The target is shikimate kinase 2 from Yersinia pestis bv. Antiqua.

Target sequence: MTQTIFMVGARGAGKTTIGKALAQALGYRFVDTDLFMQQTSQMTVAEVVESEGWDGFRLRESMALQAVTAPKTVVATGGGAVLSSENRAFMRDHGRVIYLRASAAVLAKRLAEDPEEAQRPSLTGKPIVEEILDVLASREALYQDVAHHVLDGTQTPSLVVEQILQMLTGEMVK

Starting minibinder, the first reference: SKELFLRFLNILREIREEAKDNEEVQELLKKALKILEFIEKKLENDEEFAKKISEEFFDYFISEAAEVILEALMIIKENRNQ

Modelled complex:
Amino acid sequence: MTQTIFMVGARGAGKTTIGKALAQALGYRFVDTDLFMQQTSQMTVAEVVESEGWDGFRLRESMALQAVTAPKTVVATGGGAVLSSENRAFMRDHGRVIYLRASAAVLAKRLAEDPEEAQRPSLTGKPIVEEILDVLASREALYQDVAHHVLDGTQTPSLVVEQILQMLTGEMVK
Amino acid sequence: SKELFLRFLNILREIREEAKDNEEVQELLKKALKILEFIEKKLENDEEFAKKISEEFFDYFISEAAEVILEALMIIKENRNQ
């Protein structure tokens, strides 16, 4: 087994922590695309957008994803990388995609299913709460669409790694 | 859309004020607001930038803001339950 493993998911999902632990368990290298972009460009996101525009940022995001993709590599992606259909197709074509669901994604689903929870005191105006939930559901759909495997990122890193290894070993059978 | 982007940005600002004593929330918001407020200023002050901005641009940052809003509310809820 030598395939690239892509980690997708929202900010705070544990992609870096779990991705590093997985890479260590496999003897793979670990790469973070956001860090790769920062290191190779020497610019922040704001600086890239200011100097190269939105199209420039999206190009750098795609190029970073492609540049770091190699055998025996665990790749942690930025949360917005999945918004590009080209990036989604690339990841599915070139490796195995793991979606780590964070507490935020779980809470968003819970709020969508339970209207009483959607009435949080710090959110005024009920239509804006609906807009937030619609946006999160759209992002969730993209994570689900690109993923070969979905895991609960709120579990301990060692448990998540064990689950991923079991899934990858199952793919090697036959 | 521009309107939804600005509304989510304002929600983040409201959360920042509501939770100004919560260091965890302030750290979370620091990075998100830096880029979102930069975008706001560009939209206000640079007509050529504003003309070039696509719906995909807004969708990207609206989605980022929504995730930050939800994570901040979860941190606040957790602290209230302690």
């Amino acid at each position: 087994m030598t395939q690239t493993i892509f980690m997708v998911g929202a900010r705070g999902a544990g992609k870096t922590t779990i991705g590093k632990a997985l890479a260590q368990a496999l003897g793979y290298r670990f790469v973070d695309t956001d860090l790769f972009m920062q290191q190779t460009s020497q610019m922040t996101v704001a600086e890239v957008v200011e100097s190269e525009g939105w199209d420039g940022f999206r190009l750098r995001e795609s190029m970073a994803l492609q540049a770091v993709t190699a055998p025996k590599t665990v790749v942690a992606t930025g949360g917005g990388a999945v918004l590009s259909s080209e990036n989604r197709a690339f990841m599915r074509d070139h490796g195995r995609v793991i979606y780590l669901r964070a507490s935020a994604a779980v809470l968003a689903k819970r709020l969508a299913e339970d209207p009483e929870e959607a009435q949080r005191p710090s959110l005024t105006g009920k239509p804006i709460v609906e807009e937030i939930l619609d946006v999160l559901a759209s992002r969730e759909a993209l994570y689900q669409d690109v993923a070969h495997h979905v895991l609960d990122g709120t579990q301990t890193p060692s448990l998540v790694v064990e689950q991923i290894l079991q899934m990858l070993t199952g793919e090697m059978v036959k | 859309s521009k309107e939804l982007f600005l509304r989510f940005l304002n929600i983040l600002r409201e959360i920042r004020e509501e939770a100004k004593d919560n260091e965890e929330v302030q750290e979370l918001l620091k990075k998100a607001l830096k880029i979102l407020e930069f975008i706001e200023k560009k939209l206000e002050n640079d007509e050529e930038f504003a003309k070039k901005i696509s719906e995909e641009f807004f969708d990207y940052f609206i989605s980022e803001a929504a995730e930050v809003i939800l994570e901040a509310l979860m941190i606040i809820k957790e602290n209230r339950n302690q």

All structures and binding outcomes here are predictions, with no experimental measurement behind them.

The double mutant F38L/F57M is predicted to be neutral, so the reference stays. On binder helix 2, Leu38 rests against target Ala46 and Glu50 as the phenylalanine did, and on helix 4, Met57 takes over the contact with target Trp54. In this background, aliphatic side chains seem able to stand in for both rings.

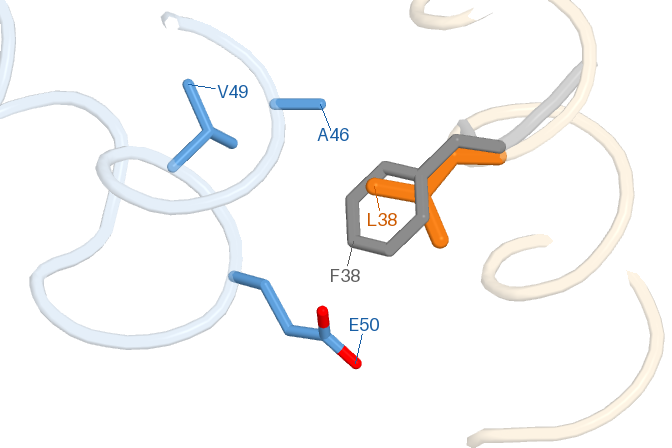
F38L beside target Ala46, Val49 and Glu50, with the old side chain in gray, the new one in orange and target residues in blue. In every panel, a dashed line is a polar contact in that particular model; the text counts only contacts that most of the models share.

F57M alone also leaves computed binding about where it was and is not adopted. Binder Met57 again lies against target Trp54, which suggests that this contact needs a nonpolar surface but not necessarily an aromatic one.

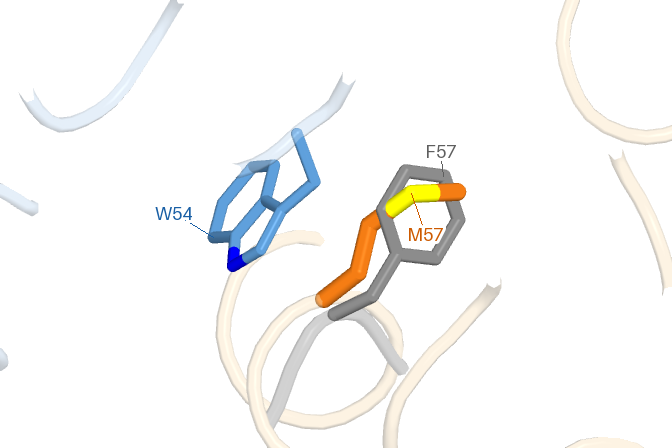
F57M next to target Trp54.

R7D is computed to be unfavorable and is dropped. Arg7, on binder helix 1, leans on target Ile128. Asp7 keeps that contact, adds target Ser122 and Leu123, and hydrogen-bonds to the Leu123 backbone. However, binder Ile69 and Leu73 lose their packing against target Ile132 and Leu123, respectively, so the new polar contact may come at the expense of more useful hydrophobic ones.

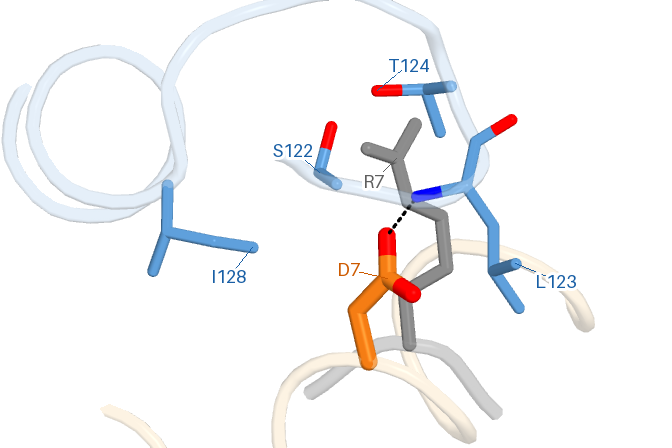
R7D with target Ser122, Leu123, Thr124 and Ile128.

With I11T, computed binding goes up slightly, and the mutant becomes the reference. Binder Ile11 packs against target Ile128, whereas the smaller, more polar threonine only grazes it, so the local contact does not explain the gain. Farther away, binder Glu56 picks up packing and a hydrogen bond with target Trp54, while binder Tyr60 loses its hydrogen bond to target Glu61.

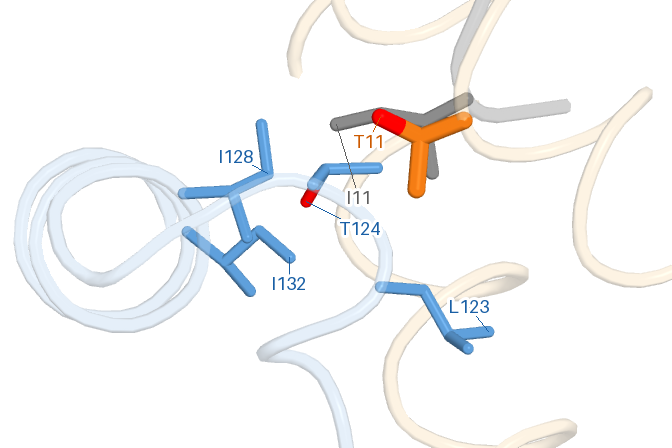
I11T near target Leu123, Thr124, Ile128 and Ile132.

The E56D/F57M mutant is expected to be a stronger binder, and both mutations are carried forward with I11T. Binder Asp56 keeps the salt bridge to target Arg58 and the hydrogen bond to target Trp54, though it no longer packs on that ring. Binder Met57 stays on Trp54 and gives up target Val49, which binder Phe38 now contacts. Since F57M was neutral in the starting design, the aspartate is the likelier contributor, perhaps by making the same polar contacts with a less flexible side chain, but this pair alone cannot establish that.

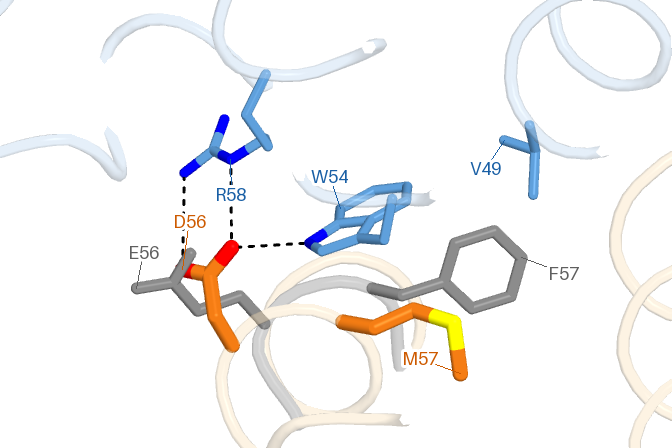
E56D/F57M with target Val49, Trp54 and Arg58.

F38L, on its own in this reference, is predicted to be deleterious, and Phe38 is retained. The binder's ring spans target Ala46 and Val49, while leucine reaches only Ala46. The salt bridge from binder Lys42 to target Glu50 and the hydrogen bond from binder Asp56 to target Trp54 also disappear. Leucine was tolerated earlier, when Phe38 had no Val49 contact to lose, so the value of the ring probably depends on how helix 2 is seated.

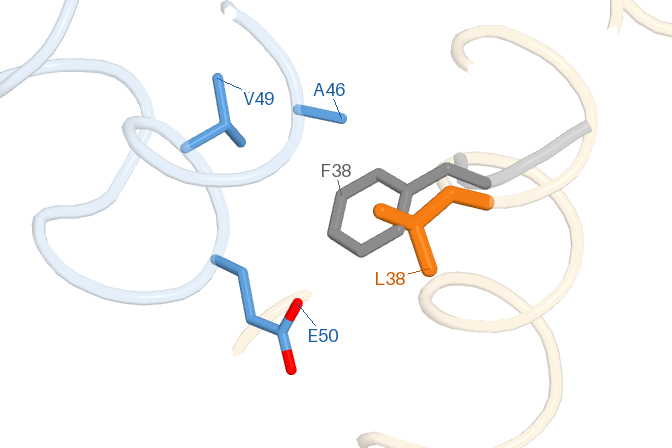
F38L against target Ala46, Val49 and Glu50.

M74E makes no appreciable difference to computed binding and is left out. Met74, on binder helix 4, touches target Ser103 and Leu107. Glutamate keeps Leu107 and forms a salt bridge with target Arg110, while binder Leu70 loses target Ala104. The added charge pair and the reduced packing may roughly cancel.

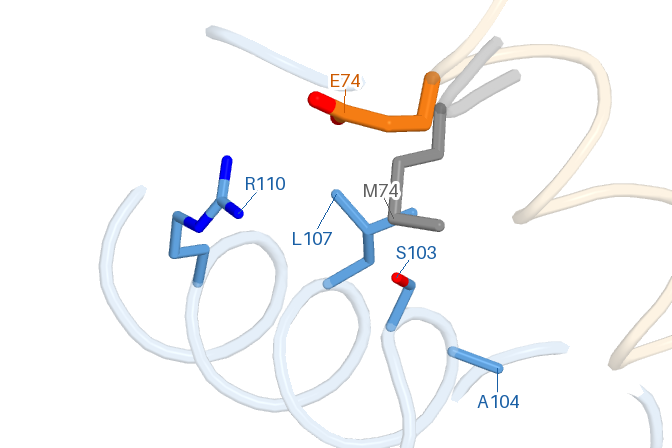
M74E among target Ser103, Ala104, Leu107 and Arg110.

L28E is likewise predicted to be neutral, and the reference is unchanged. Leu28, on binder helix 2, hardly reaches target Arg11, whereas glutamate forms a salt bridge with it. Meanwhile, binder Glu64 loses its bridge to target Arg139. That exchange, or the cost of taking water away from charged groups, could account for the lack of a net gain.

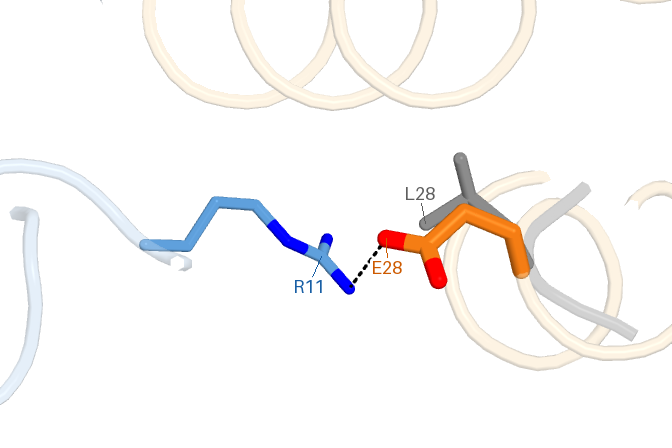
L28E facing target Arg11.

Computed binding goes down with D56E/S63D, which is discarded. Binder Glu56 preserves the polar contacts with target Trp54 and Arg58, and binder Asp63 replaces the serine's hydrogen bond to target Arg139 with a salt bridge. Yet the binder shifts on the target, with its Leu4 leaving target Glu131 and its Tyr60 leaving target Arg58. Sensible local charge pairs may thus disturb the wider fit, although this mutant does not show which mutation is responsible.

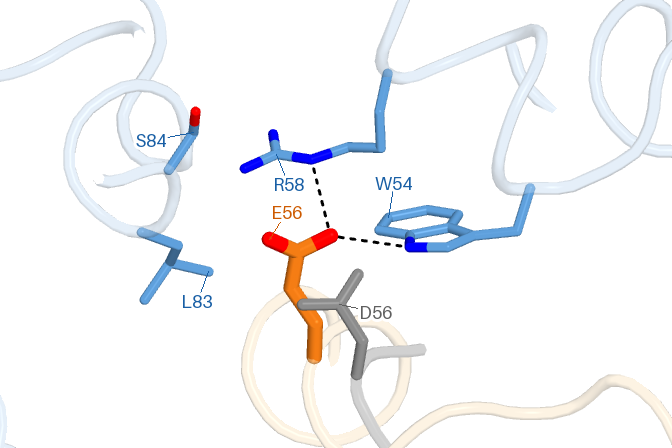
D56E with target Trp54, Arg58, Leu83 and Ser84.

The L28E/S63Q mutant is expected to bind about as well as the reference and is not kept. Binder Glu28 again pairs with target Arg11, and binder Gln63 lies against target Arg139 without the hydrogen bond that serine made. As L28E is also neutral alone, that hydrogen bond appears dispensable, and position 63 seems to have room for a longer uncharged side chain.

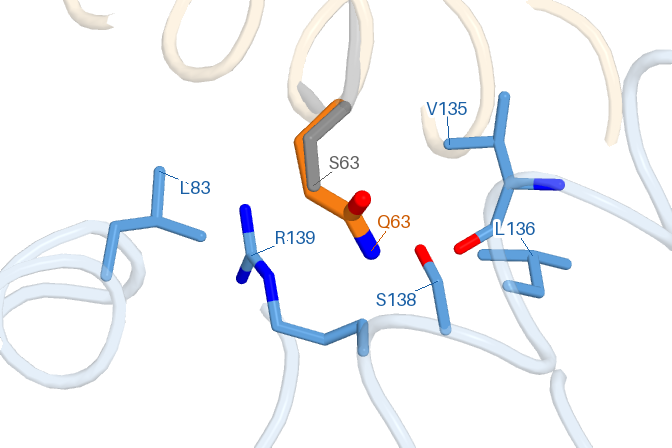
S63Q amid target Leu83, Val135, Leu136, Ser138 and Arg139.

S63D/K77A is computed to be unfavorable, so the reference stands. Binder Asp63 again forms a salt bridge with target Arg139. Replacing binder Lys77 removes a positive charge close to target Arg110 and leaves an alanine that just brushes target Leu111 and Asp114. Both changes look electrostatically helpful, so these contacts do not explain the result. Aspartate at 63 is common to this mutant and D56E/S63D, which casts suspicion on it without isolating its effect.

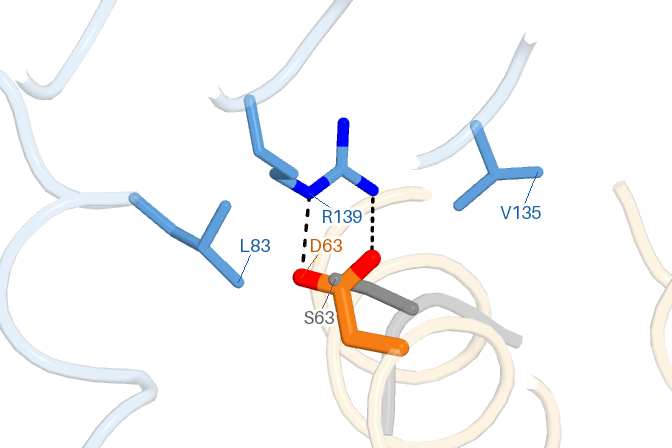
S63D beside target Leu83, Val135 and Arg139.

The single reversion D56E is expected to give a weaker binder, and Asp56 stays. Binder Glu56 holds the salt bridge to target Arg58 but loses the hydrogen bond to target Trp54, and binder Tyr60 and Glu64 lose their polar links to target Glu61 and Arg139. Glutamate does bond to Trp54 in other mutants, so the more consistent inference is that the shorter aspartate suits the spacing here. This supports Asp56 as the source of the E56D/F57M gain, and means D56E could be enough to explain the D56E/S63D result.

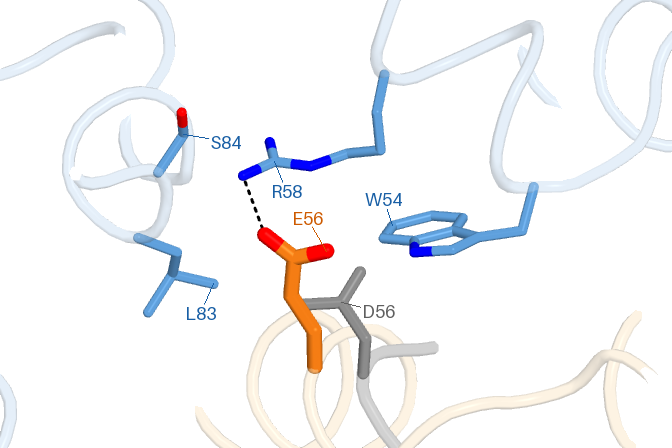
D56E near target Trp54, Arg58, Leu83 and Ser84.

I53P is predicted to be slightly beneficial and joins the reference. Position 53 lies in the binder loop before helix 4, and neither isoleucine nor proline makes a persistent contact with the target. Elsewhere, binder Glu18 gains a salt bridge to target Arg120, and binder Lys42 packs against target Glu50. Proline restricts the backbone and may help position the following helix, but no direct contact accounts for the effect.

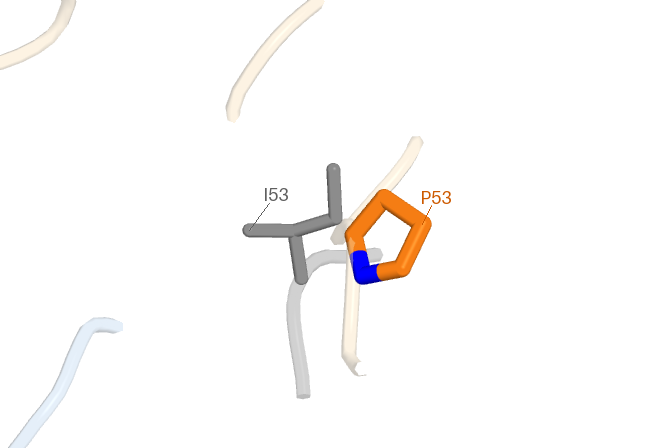
I53P in the binder, with no target residue close enough to be drawn.

F61W is computed to be favorable and gives the new reference. Phe61, on binder helix 4, contacts target Trp54, and the larger indole keeps that contact while extending to target Val45. Nearby, binder Tyr60 gains packing with target Glu61, and binder Glu64 with target Gly79, although binder Ile35 loses target Ala46. Tryptophan probably covers this hydrophobic patch more completely.

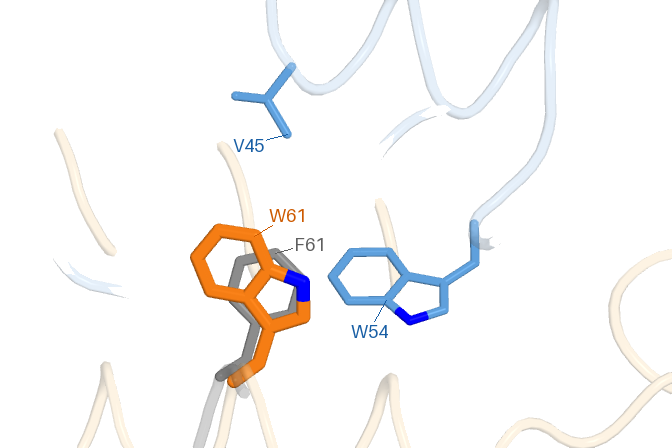
F61W with target Val45 and Trp54.

With L73Y, computed binding goes down, and leucine is kept. Leu73, on binder helix 4, sits against target Arg120 and Leu123. Tyrosine packs instead on target Leu111 and Glu117 and hydrogen-bonds to Glu117 and Arg120. Binder helix 1 also changes partners, with Arg7, Glu14 and Glu18 losing contacts to target Ile128, Lys126 and Pro121, respectively. The bulkier polar ring may unsettle the fit along this target loop by more than its hydrogen bonds repay.

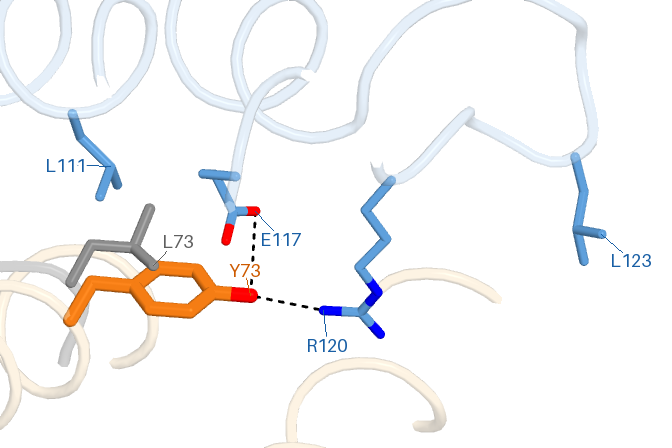
L73Y among target Leu111, Glu117, Arg120 and Leu123.

The best design overall is I11T/I53P/E56D/F57M/F61W. It is expected to be a far stronger binder than the starting design, and its interface is modelled with confidence.

Final sequence: SKELFLRFLNTLREIREEAKDNEEVQELLKKALKILEFIEKKLENDEEFAKKPSEDMFDYWISEAAEVILEALMIIKENRNQ

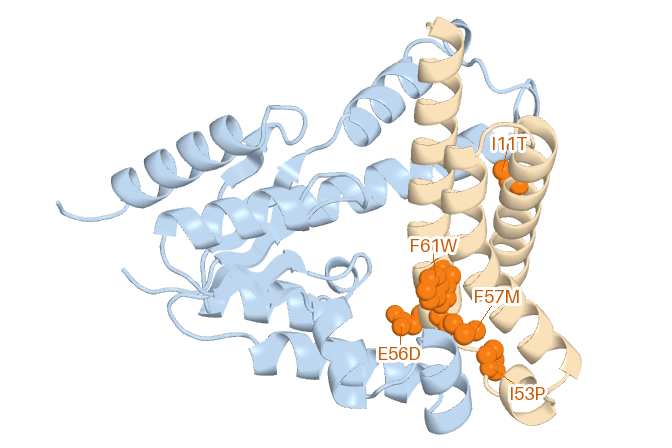
The whole final complex, with the target in pale blue, the binder in pale orange and side chains that differ from the start as orange spheres.

The predictions favor a binder whose helix 4 fits closely around target Trp54. The preferred binder residues there are a short acidic Asp56 paired with target Arg58, a nonpolar methionine or phenylalanine at 57, and a large aromatic Trp61 reaching target Val45, supported by Phe38 on target Ala46 and Val49. Farther along the binder, leucine is preferred to tyrosine at 73, and uncharged serine or glutamine is accepted at 63. Binder Thr11 and Pro53 bring small predicted gains that are probably indirect.

Other binder positions carry much of the modelled interface but are untested by mutation. Tyr60 lies among target Trp54, Phe57 and Leu83. The binder's hydrophobic Phe8, Ile62, Ala66, Ile69 and Leu70 cover target Ile128, Ile132, Val135 and Leu136, while its acidic Glu64, Glu67 and Glu71 meet target Arg139 or Arg11.

In the binder, the predictions argue against aspartate at 7, glutamate at 56, tyrosine at 73, and leucine at 38 once the ring reaches target Val49. Aspartate at 63 and alanine at 77 remain doubtful, having appeared only in double mutants. Extra salt bridges from binder positions 28 and 74 bring no computed gain, so the predictions favor matching side-chain size and preserving hydrophobic packing over adding charge pairs.